# Sequence changes in a nanobody modelled against an anti-sigma factor antagonist

The target was the anti-sigma factor antagonist from Rhodocyclaceae bacterium.

Target sequence: MNVSTSTRDTVATIRLQGRFDFSVHREFREAVKSAVSASAVREIEIDLSAVSYMDSSALGMLLLSRENAATERKTVVLVRPAENVRQVLEVANFHKLFTIR

Starting nanobody, numbered sequentially along the chain: QVQLQESGGGLVQAGGSLRLSCAASGNTSIIGKMGWYRQAPGKERELVASISRGGSTNYADSVKGRFTISRDNAKNTVYLQMNSLKPEDTAVYYCAAGPAFLDFPPEFSPDFVLYWGQGTQVTVSS

A model of the two together, with the target as the first chain:
């Protein structure tokens, strides 16, 4: 499982690769904290295109990132989930909470 | 946003009891585990008790057998029944709420707290 970050203009992108479960919570939380703290950043993209598996703890970590970003008036967007990941997000009604592109 | 409102603190003699309440309001669908922390003067804030949406509880060793946490999901309210109070229980008690779906890990680390209450003072005198 890998977490990498890049920033372009006002958008920080956090790319996740592999299994998105609780084992990566520290790396994910630190990436979100860095993006939320960056003064130029207005939008945080969570790139799910390389995520092969996502469990319920990942859903909670996504909620935490959304609320943490909101305290600094920043938005979190979920991008490019594969079909299996998209189904998990839809069952949890995340399409009502996040923009998913 | 979610707001947490605490009530029930106060002054009580050693051996007495208090019941704290914490009502969550706002977008409560994103709230999962809830609990109570406390902070005595000059000490770090410590977890007292936590409870998941499913009712699974966790207690600090110092309060086991004396304190009981419970939860009414319909009212989005968590309660802490504190019995056999001791002067060392004197602290500001803070309600805490974490995100939905993250009931794991069981210890309810402060790193996973989304919302804190403003705190309610509990003072136990001899």
């Amino acid at each position: 499982m890998n977490v990498s970050t890049s920033t372009r203009d006002t958008v920080a992108t956090i790319r996740l690769q592999g299994r998105f479960d609780f084992s990566v919570h520290r790396e994910f939380r630190e990436a979100v904290k860095s993006a939320v703290s960056a003064s130029a950043v207005r939008e945080i993209e969570i790139d799910l295109s390389a995520v092969s598996y996502m469990d319920s703890s990942a859903l909670g970590m996504l909620l935490l990132s959304r609320e943490n970003a909101a305290t600094e008036r920043k938005t979190v967007v979920l991008v490019r989930p594969a079909e299996n990941v998209r189904q998990v997000l839809e069952v949890a009604n995340f399409h009502k909470l996040f923009t998913i592109r | 946003q979610v707001q947490l409102q605490e009530s029930g603190g106060g002054l009580v003699q050693a051996g007495g009891s208090l019941r704290l309440s914490c009502a969550a309001s706002g977008n409560t669908s994103i709230i999962g585990k809830m609990g109570w922390y406390r902070q005595a003067p000059g000490k770090e804030r410590e977890l007292v008790a936590s409870i998941s949406r499913g009712g699974s509880t966790n207690y600090a060793d110092s309060v086991k057998g004396r304190f009981t946490i419970s939860r009414d999901n319909a009212k989005n309210t968590v309660y802490l029944q504190m019995n056999s109070l001791k002067p060392e229980d004197t602290a500001v008690y803070y309600c805490a709420a974490g995100p939905a779906f993250l009931d794991f890990p069981p210890e309810f680390s402060p790193d996973f707290v989304l919302y804190w209450g403003q705190g309610t003072q509990v003072t136990v005198s001899s």

All structures and outcomes were computed rather than measured, with each effect judged by comparing predicted interfaces.

## 1. L102A/S109N

In the binder's CDR3, L102 contacted target F22, S57 and G60, while S109 had no consistent partner. Predicted affinity was lower, and the starting nanobody remained the parent sequence. The complex could not be modelled reliably. Shortening the leucine may have removed useful hydrophobic contact, although the changes were not separated.

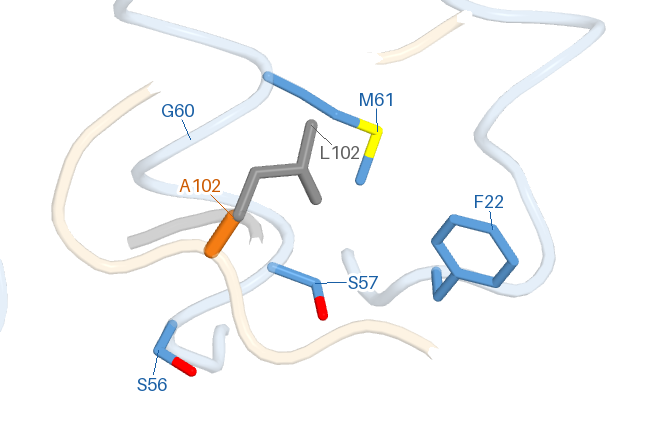
L102A near target F22, S57 and G60, with the old side chain gray, the new one orange and target residues blue. The close-ups each come from a single predicted structure, whose polar contacts are dashed; a bond that most other predictions lack is treated as absent in the text.

## 2. S29Y/Y115K

Binder S29, in CDR1, made no stable contact, and Y115 hydrogen-bonded to target E67. Predicted affinity was much higher, and this design became the parent sequence. Y29 lay against target L97 and hydrogen-bonded to the backbone of target A92, K115 formed a salt bridge with E67, and binder I30 also reached L97. Both hydrophobic coverage and charge pairing may have contributed.

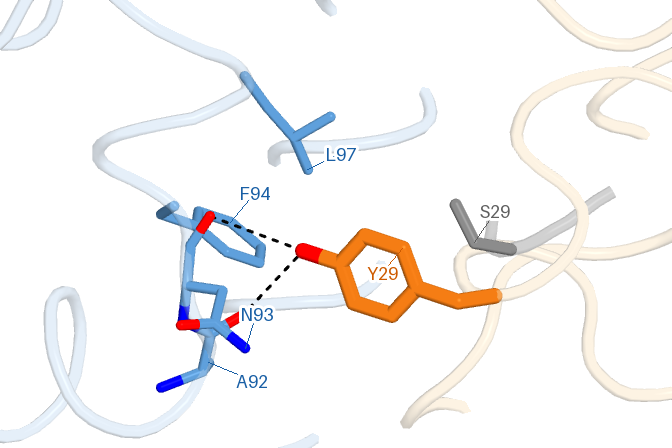
S29Y beside target A92, N93, F94 and L97.

## 3. A100F/F101H/D111E

Binder A100 grazed target G60 and L63, F101 rested against target S56, L59, L63, A92 and F94, and D111 formed a salt bridge with target R29. The changes lowered predicted affinity and were dropped. F100 found no stable partner, H101 kept only S56 and L59, E111 lost the salt bridge, and binder F112 left target H25. Any of these losses could have mattered.

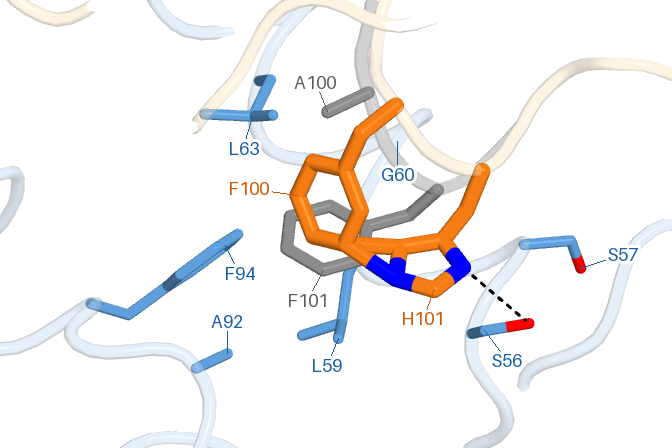
F101H and A100F near target S56, L59, L63 and F94.

## 4. V113I/L114M/K115L

Binder V113 brushed target L64, L114 contacted target L64 and E67, and K115 paired with E67. Predicted affinity was essentially unchanged, and the parent sequence was retained. I113 behaved like valine, M114 kept only E67, L115 scarcely reached E67, and binder P99 lost L64. The salt bridge therefore appeared dispensable in this combination.

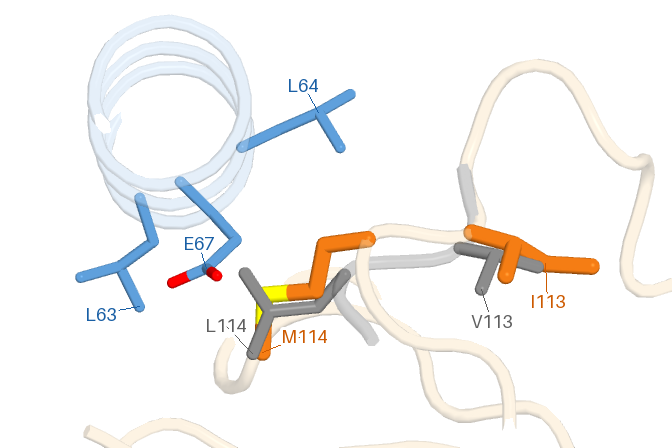
L114M and V113I beside target L63, L64 and E67.

## 5. R53S/K115Y

Binder R53, in CDR2, had no consistent target contact, whereas K115 formed the salt bridge with target E67. This design had lower predicted affinity and was set aside. S53 also lacked a partner, Y115 only skimmed E67, and binder Y29 lost target L97. The missing charge pair was a plausible contributor.

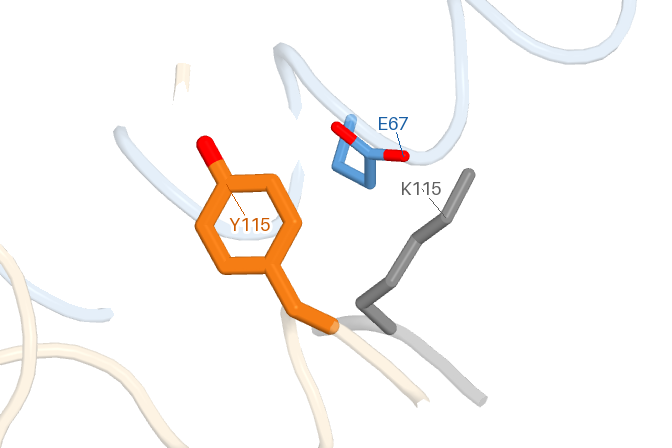
K115Y beside target E67.

## 6. L102M

In the parent sequence, L102 touched target F22 and S57. Methionine gave higher predicted affinity and was carried forward. M102 kept F22 and exchanged S57 for target G60 and M61. Its flexible, unbranched side chain probably fitted better between the F22 loop and the helix, where glycine leaves room for close approach.

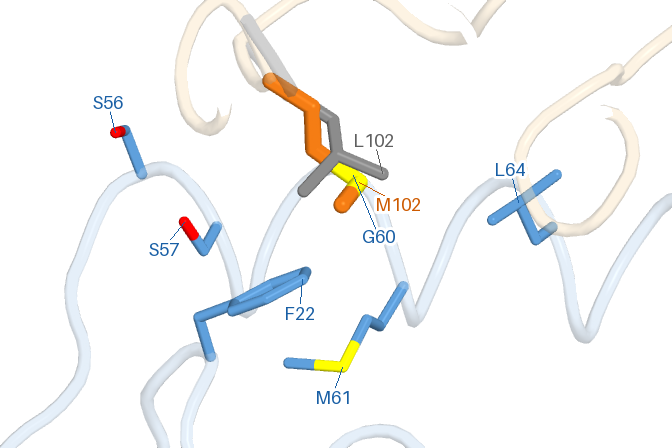
L102M among target F22, S57, G60 and M61.

## 7. G54D/P105V/K115Y

Binder G54 made no stable contact, P105 lay against target F22, and K115 paired with target E67. Predicted affinity was much lower, so the parent sequence stood. No dependable binding geometry emerged, leaving no contacts from which to assign the loss to a particular change.

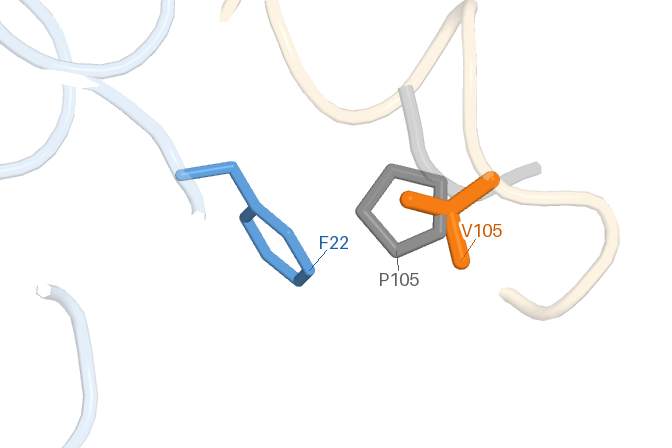
P105V beside target F22.

## 8. K115Y

Binder K115, the salt-bridge partner of target E67, was changed alone. The result was lower predicted affinity, and lysine was kept. Y115 rested against E67 but could not complement its charge. That may explain the preference for lysine, although the neutral outcome with leucine in design 4 suggested that tyrosine's shape or the neighbouring residues also mattered.

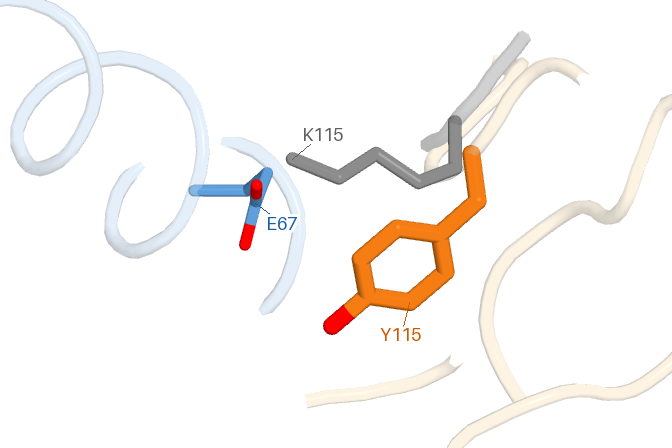
K115Y with target E67.

## 9. A100L

Binder A100 made only glancing contact with target G60 and L63. With leucine, predicted affinity was lower, and the parent sequence was unchanged. L100 engaged those residues no more closely, while binder F101 lost its backbone hydrogen bond to target S56 and binder P105 lost target F22. In this setting, the larger side chain probably displaced the loop.

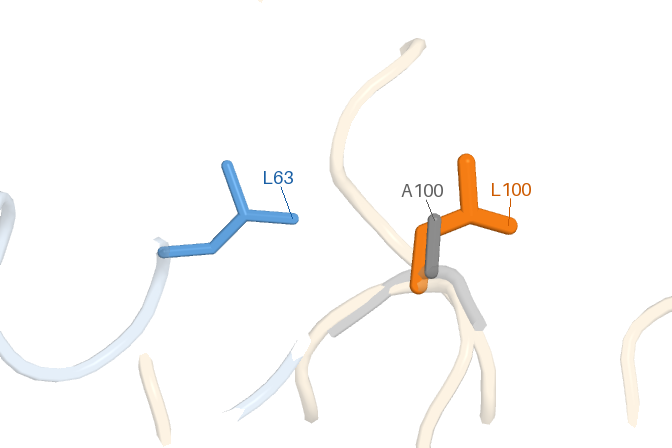
A100L beside target L63.

## 10. F101G/K115Y

Binder F101 contacted target S56, L59, L63, A92 and F94, and K115 paired with target E67. Predicted affinity was much lower, and the pair was discarded. G101 formed a backbone-to-backbone hydrogen bond with target S57, and Y115 hydrogen-bonded to E67. Binder M102 gained target L64, while I30 lost target L97. Removing the ring likely left hydrophobic surface uncovered, adding to the cost of K115Y.

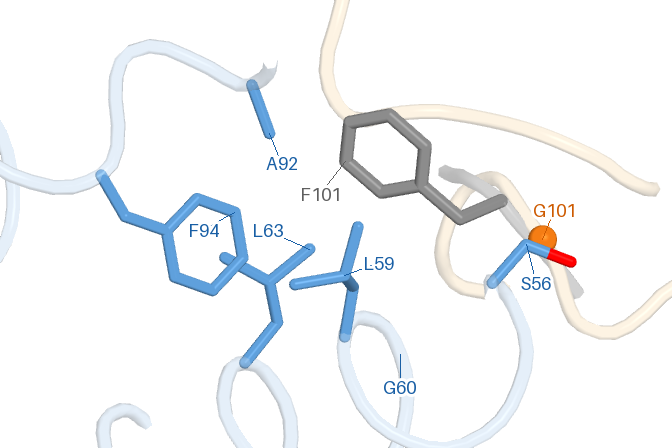
F101G near target L59, L63, A92 and F94.

## 11. I30W

Binder I30, in CDR1, sat against target L63 and L97. Tryptophan gave much lower predicted affinity and was not retained. W30 touched the same residues, but binder F101 lost target A92 and binder P105 lost target F22. The bulky indole may have shifted the way CDR3 sat on the target.

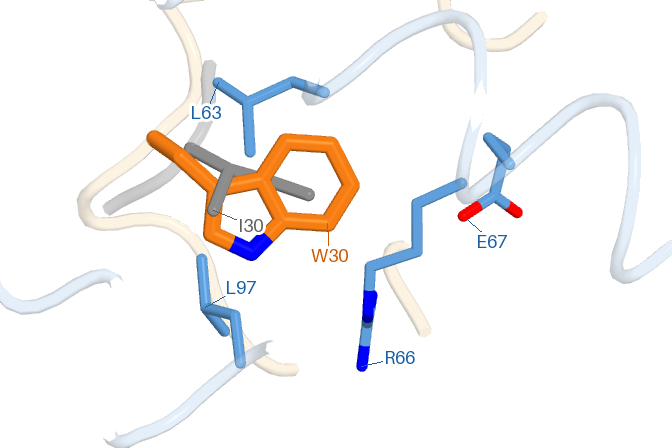
I30W among target L63, R66, E67 and L97.

## 12. Y29S/P99A/M102A

Binder Y29 contacted target L97, P99 covered target G60, L63 and L64, and M102 met target F22, G60 and M61. Predicted affinity was much lower than for the parent sequence, which was kept. S29 and A102 had no stable contacts, and A99 only grazed G60. Binder F112 gained target M61, but D111 no longer lay against target R29. The combined loss of nonpolar contact was the likely cause.

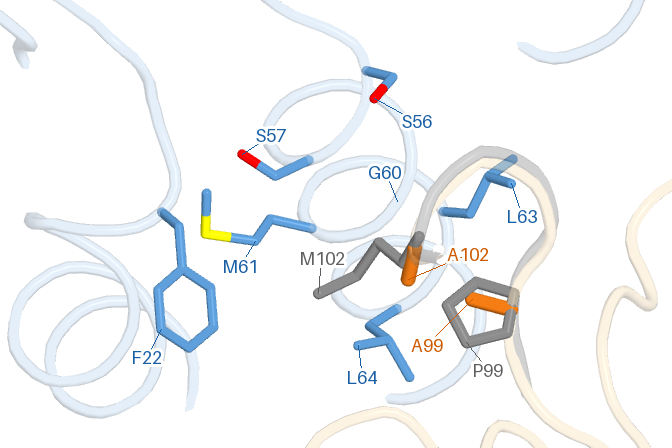
M102A and P99A near target F22, G60, M61, L63 and L64.

## 13. P99V/L114Y/K115R

Binder P99 touched target G60, L63 and L64, L114 touched target L63, L64 and E67, and K115 paired with E67. Together the changes gave much lower predicted affinity, and none was kept. V99 preserved proline's partners, Y114 lost L63 but hydrogen-bonded to E67, and R115 had no stable partner. Binder I30, F101 and P105 lost target L97, A92 and F22, respectively, suggesting a disturbance across the interface.

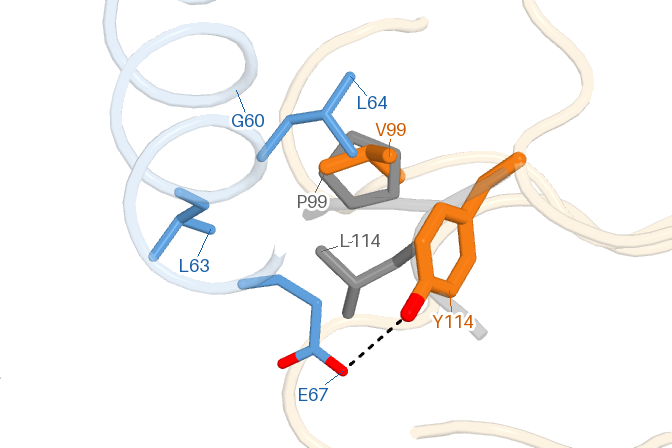
P99V and L114Y beside target G60, L63, L64 and E67.

## 14. F101I

Binder F101 covered the target patch around L59, L63, A92 and F94, and its backbone hydrogen-bonded to target S56. Predicted affinity was much lower with isoleucine, so the parent sequence stayed. The nanobody could not be placed with confidence. Hydrophobicity alone seemed insufficient, perhaps because a side chain branched near the backbone fitted poorly here.

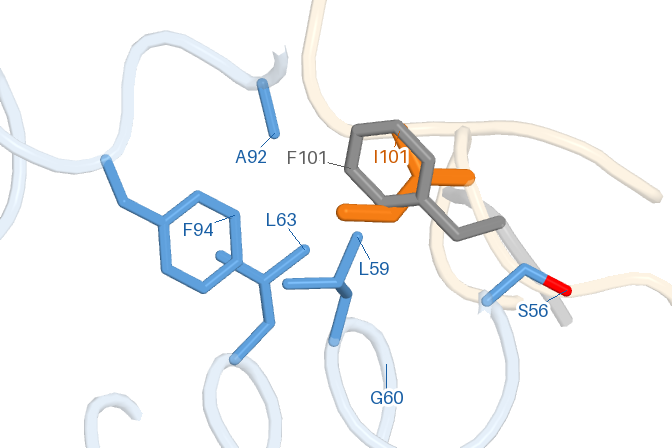
F101I near target S56, L59, L63 and F94.

## 15. A100L/F101G/P105V

Binder A100 brushed target G60 and L63, F101 occupied the patch around target L59 and L63, and P105 touched target F22. Predicted affinity was higher, and this design became the parent sequence. L100 now contacted L59 and L63, G101 made a backbone-to-backbone hydrogen bond with target S57, and V105 retained F22. Binder M102 gained target L64 and F104 gained S57, while I30 lost target L97.

Each change had previously appeared in a design with lower predicted affinity. Glycine may have made room for L100, which in turn covered part of the surface vacated by phenylalanine. The contribution of P105V was not isolated.

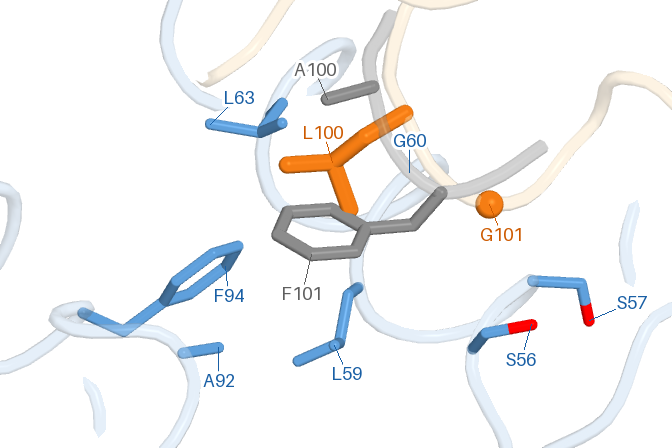
F101G and A100L among target S57, L59, G60 and L63.

## 16. Y29S/G101T

Binder Y29 lay against target L97, and G101 hydrogen-bonded to the backbone of target S57. The pair gave much lower predicted affinity and was dropped. No reliable complex was obtained. Loss of the tyrosine contact could have contributed, as could threonine restricting a backbone conformation available to glycine.

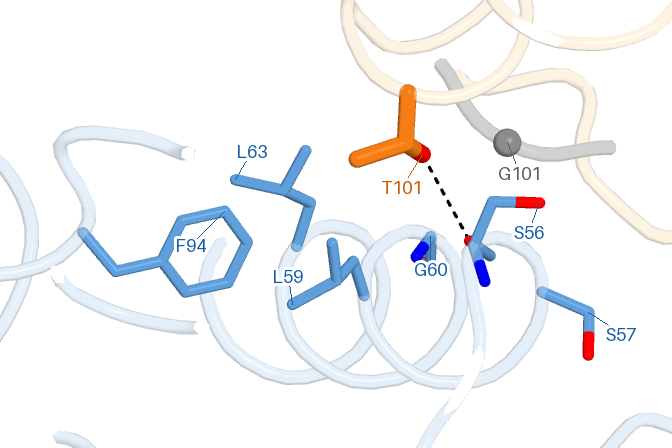
G101T near target S56, S57, L59 and G60.

## 17. P99A/L100G/G101F

Binder P99 contacted target G60, L63 and L64, L100 contacted target L59 and L63, and G101 bonded to the backbone of target S57. Predicted affinity was much lower, and the parent sequence was retained. The binding geometry was too uncertain to assign contacts. Restoring phenylalanine apparently could not offset the smaller side chains at positions 99 and 100.

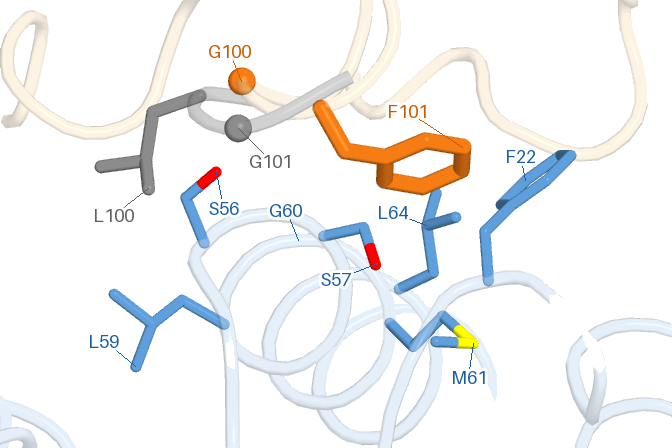
G101F and L100G, superimposed on the parent sequence's pose, near target F22, S57, L59 and G60.

## The resulting sequence and the target's preferences

Design 15 was the best overall. It carried S29Y/A100L/F101G/L102M/P105V/Y115K and had a confidently modelled interface, with much higher predicted affinity than the starting nanobody.

Final sequence: QVQLQESGGGLVQAGGSLRLSCAASGNTYIIGKMGWYRQAPGKERELVASISRGGSTNYADSVKGRFTISRDNAKNTVYLQMNSLKPEDTAVYYCAAGPLGMDFVPEFSPDFVLKWGQGTQVTVSS

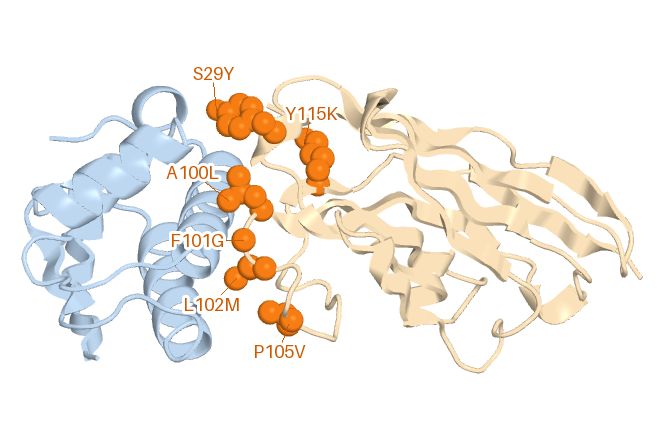
The final complex, with the target pale blue, the binder pale orange and side chains that differ from the start as orange spheres.

The predictions favored a closely fitted hydrophobic CDR3 over the target helix from S56 to L64. Binder P99, L100 and L114 covered its exposed leucines, while methionine at 102 bridged to target F22 and outperformed leucine. Binder F104, V105 and F112 also surrounded F22. Positions 100 and 101 appeared coupled, favoring one large hydrophobic residue beside one small residue: alanine with phenylalanine or, in the best design, leucine with glycine.

Around this core, the favored design placed aromatic Y29 on target L97, aliphatic I30 on target L63 and acidic D111 against target R29. Lysine was preferred to tyrosine at binder position 115, although its salt bridge with target E67 was not among the final model's consistent contacts.

The predictions argued against tryptophan at binder position 30, isoleucine at 101, and leucine at 100 while F101 remained. Designs that shortened Y29, P99 or the side chain at 102 also had lower predicted affinity, but those changes were tested only in combination.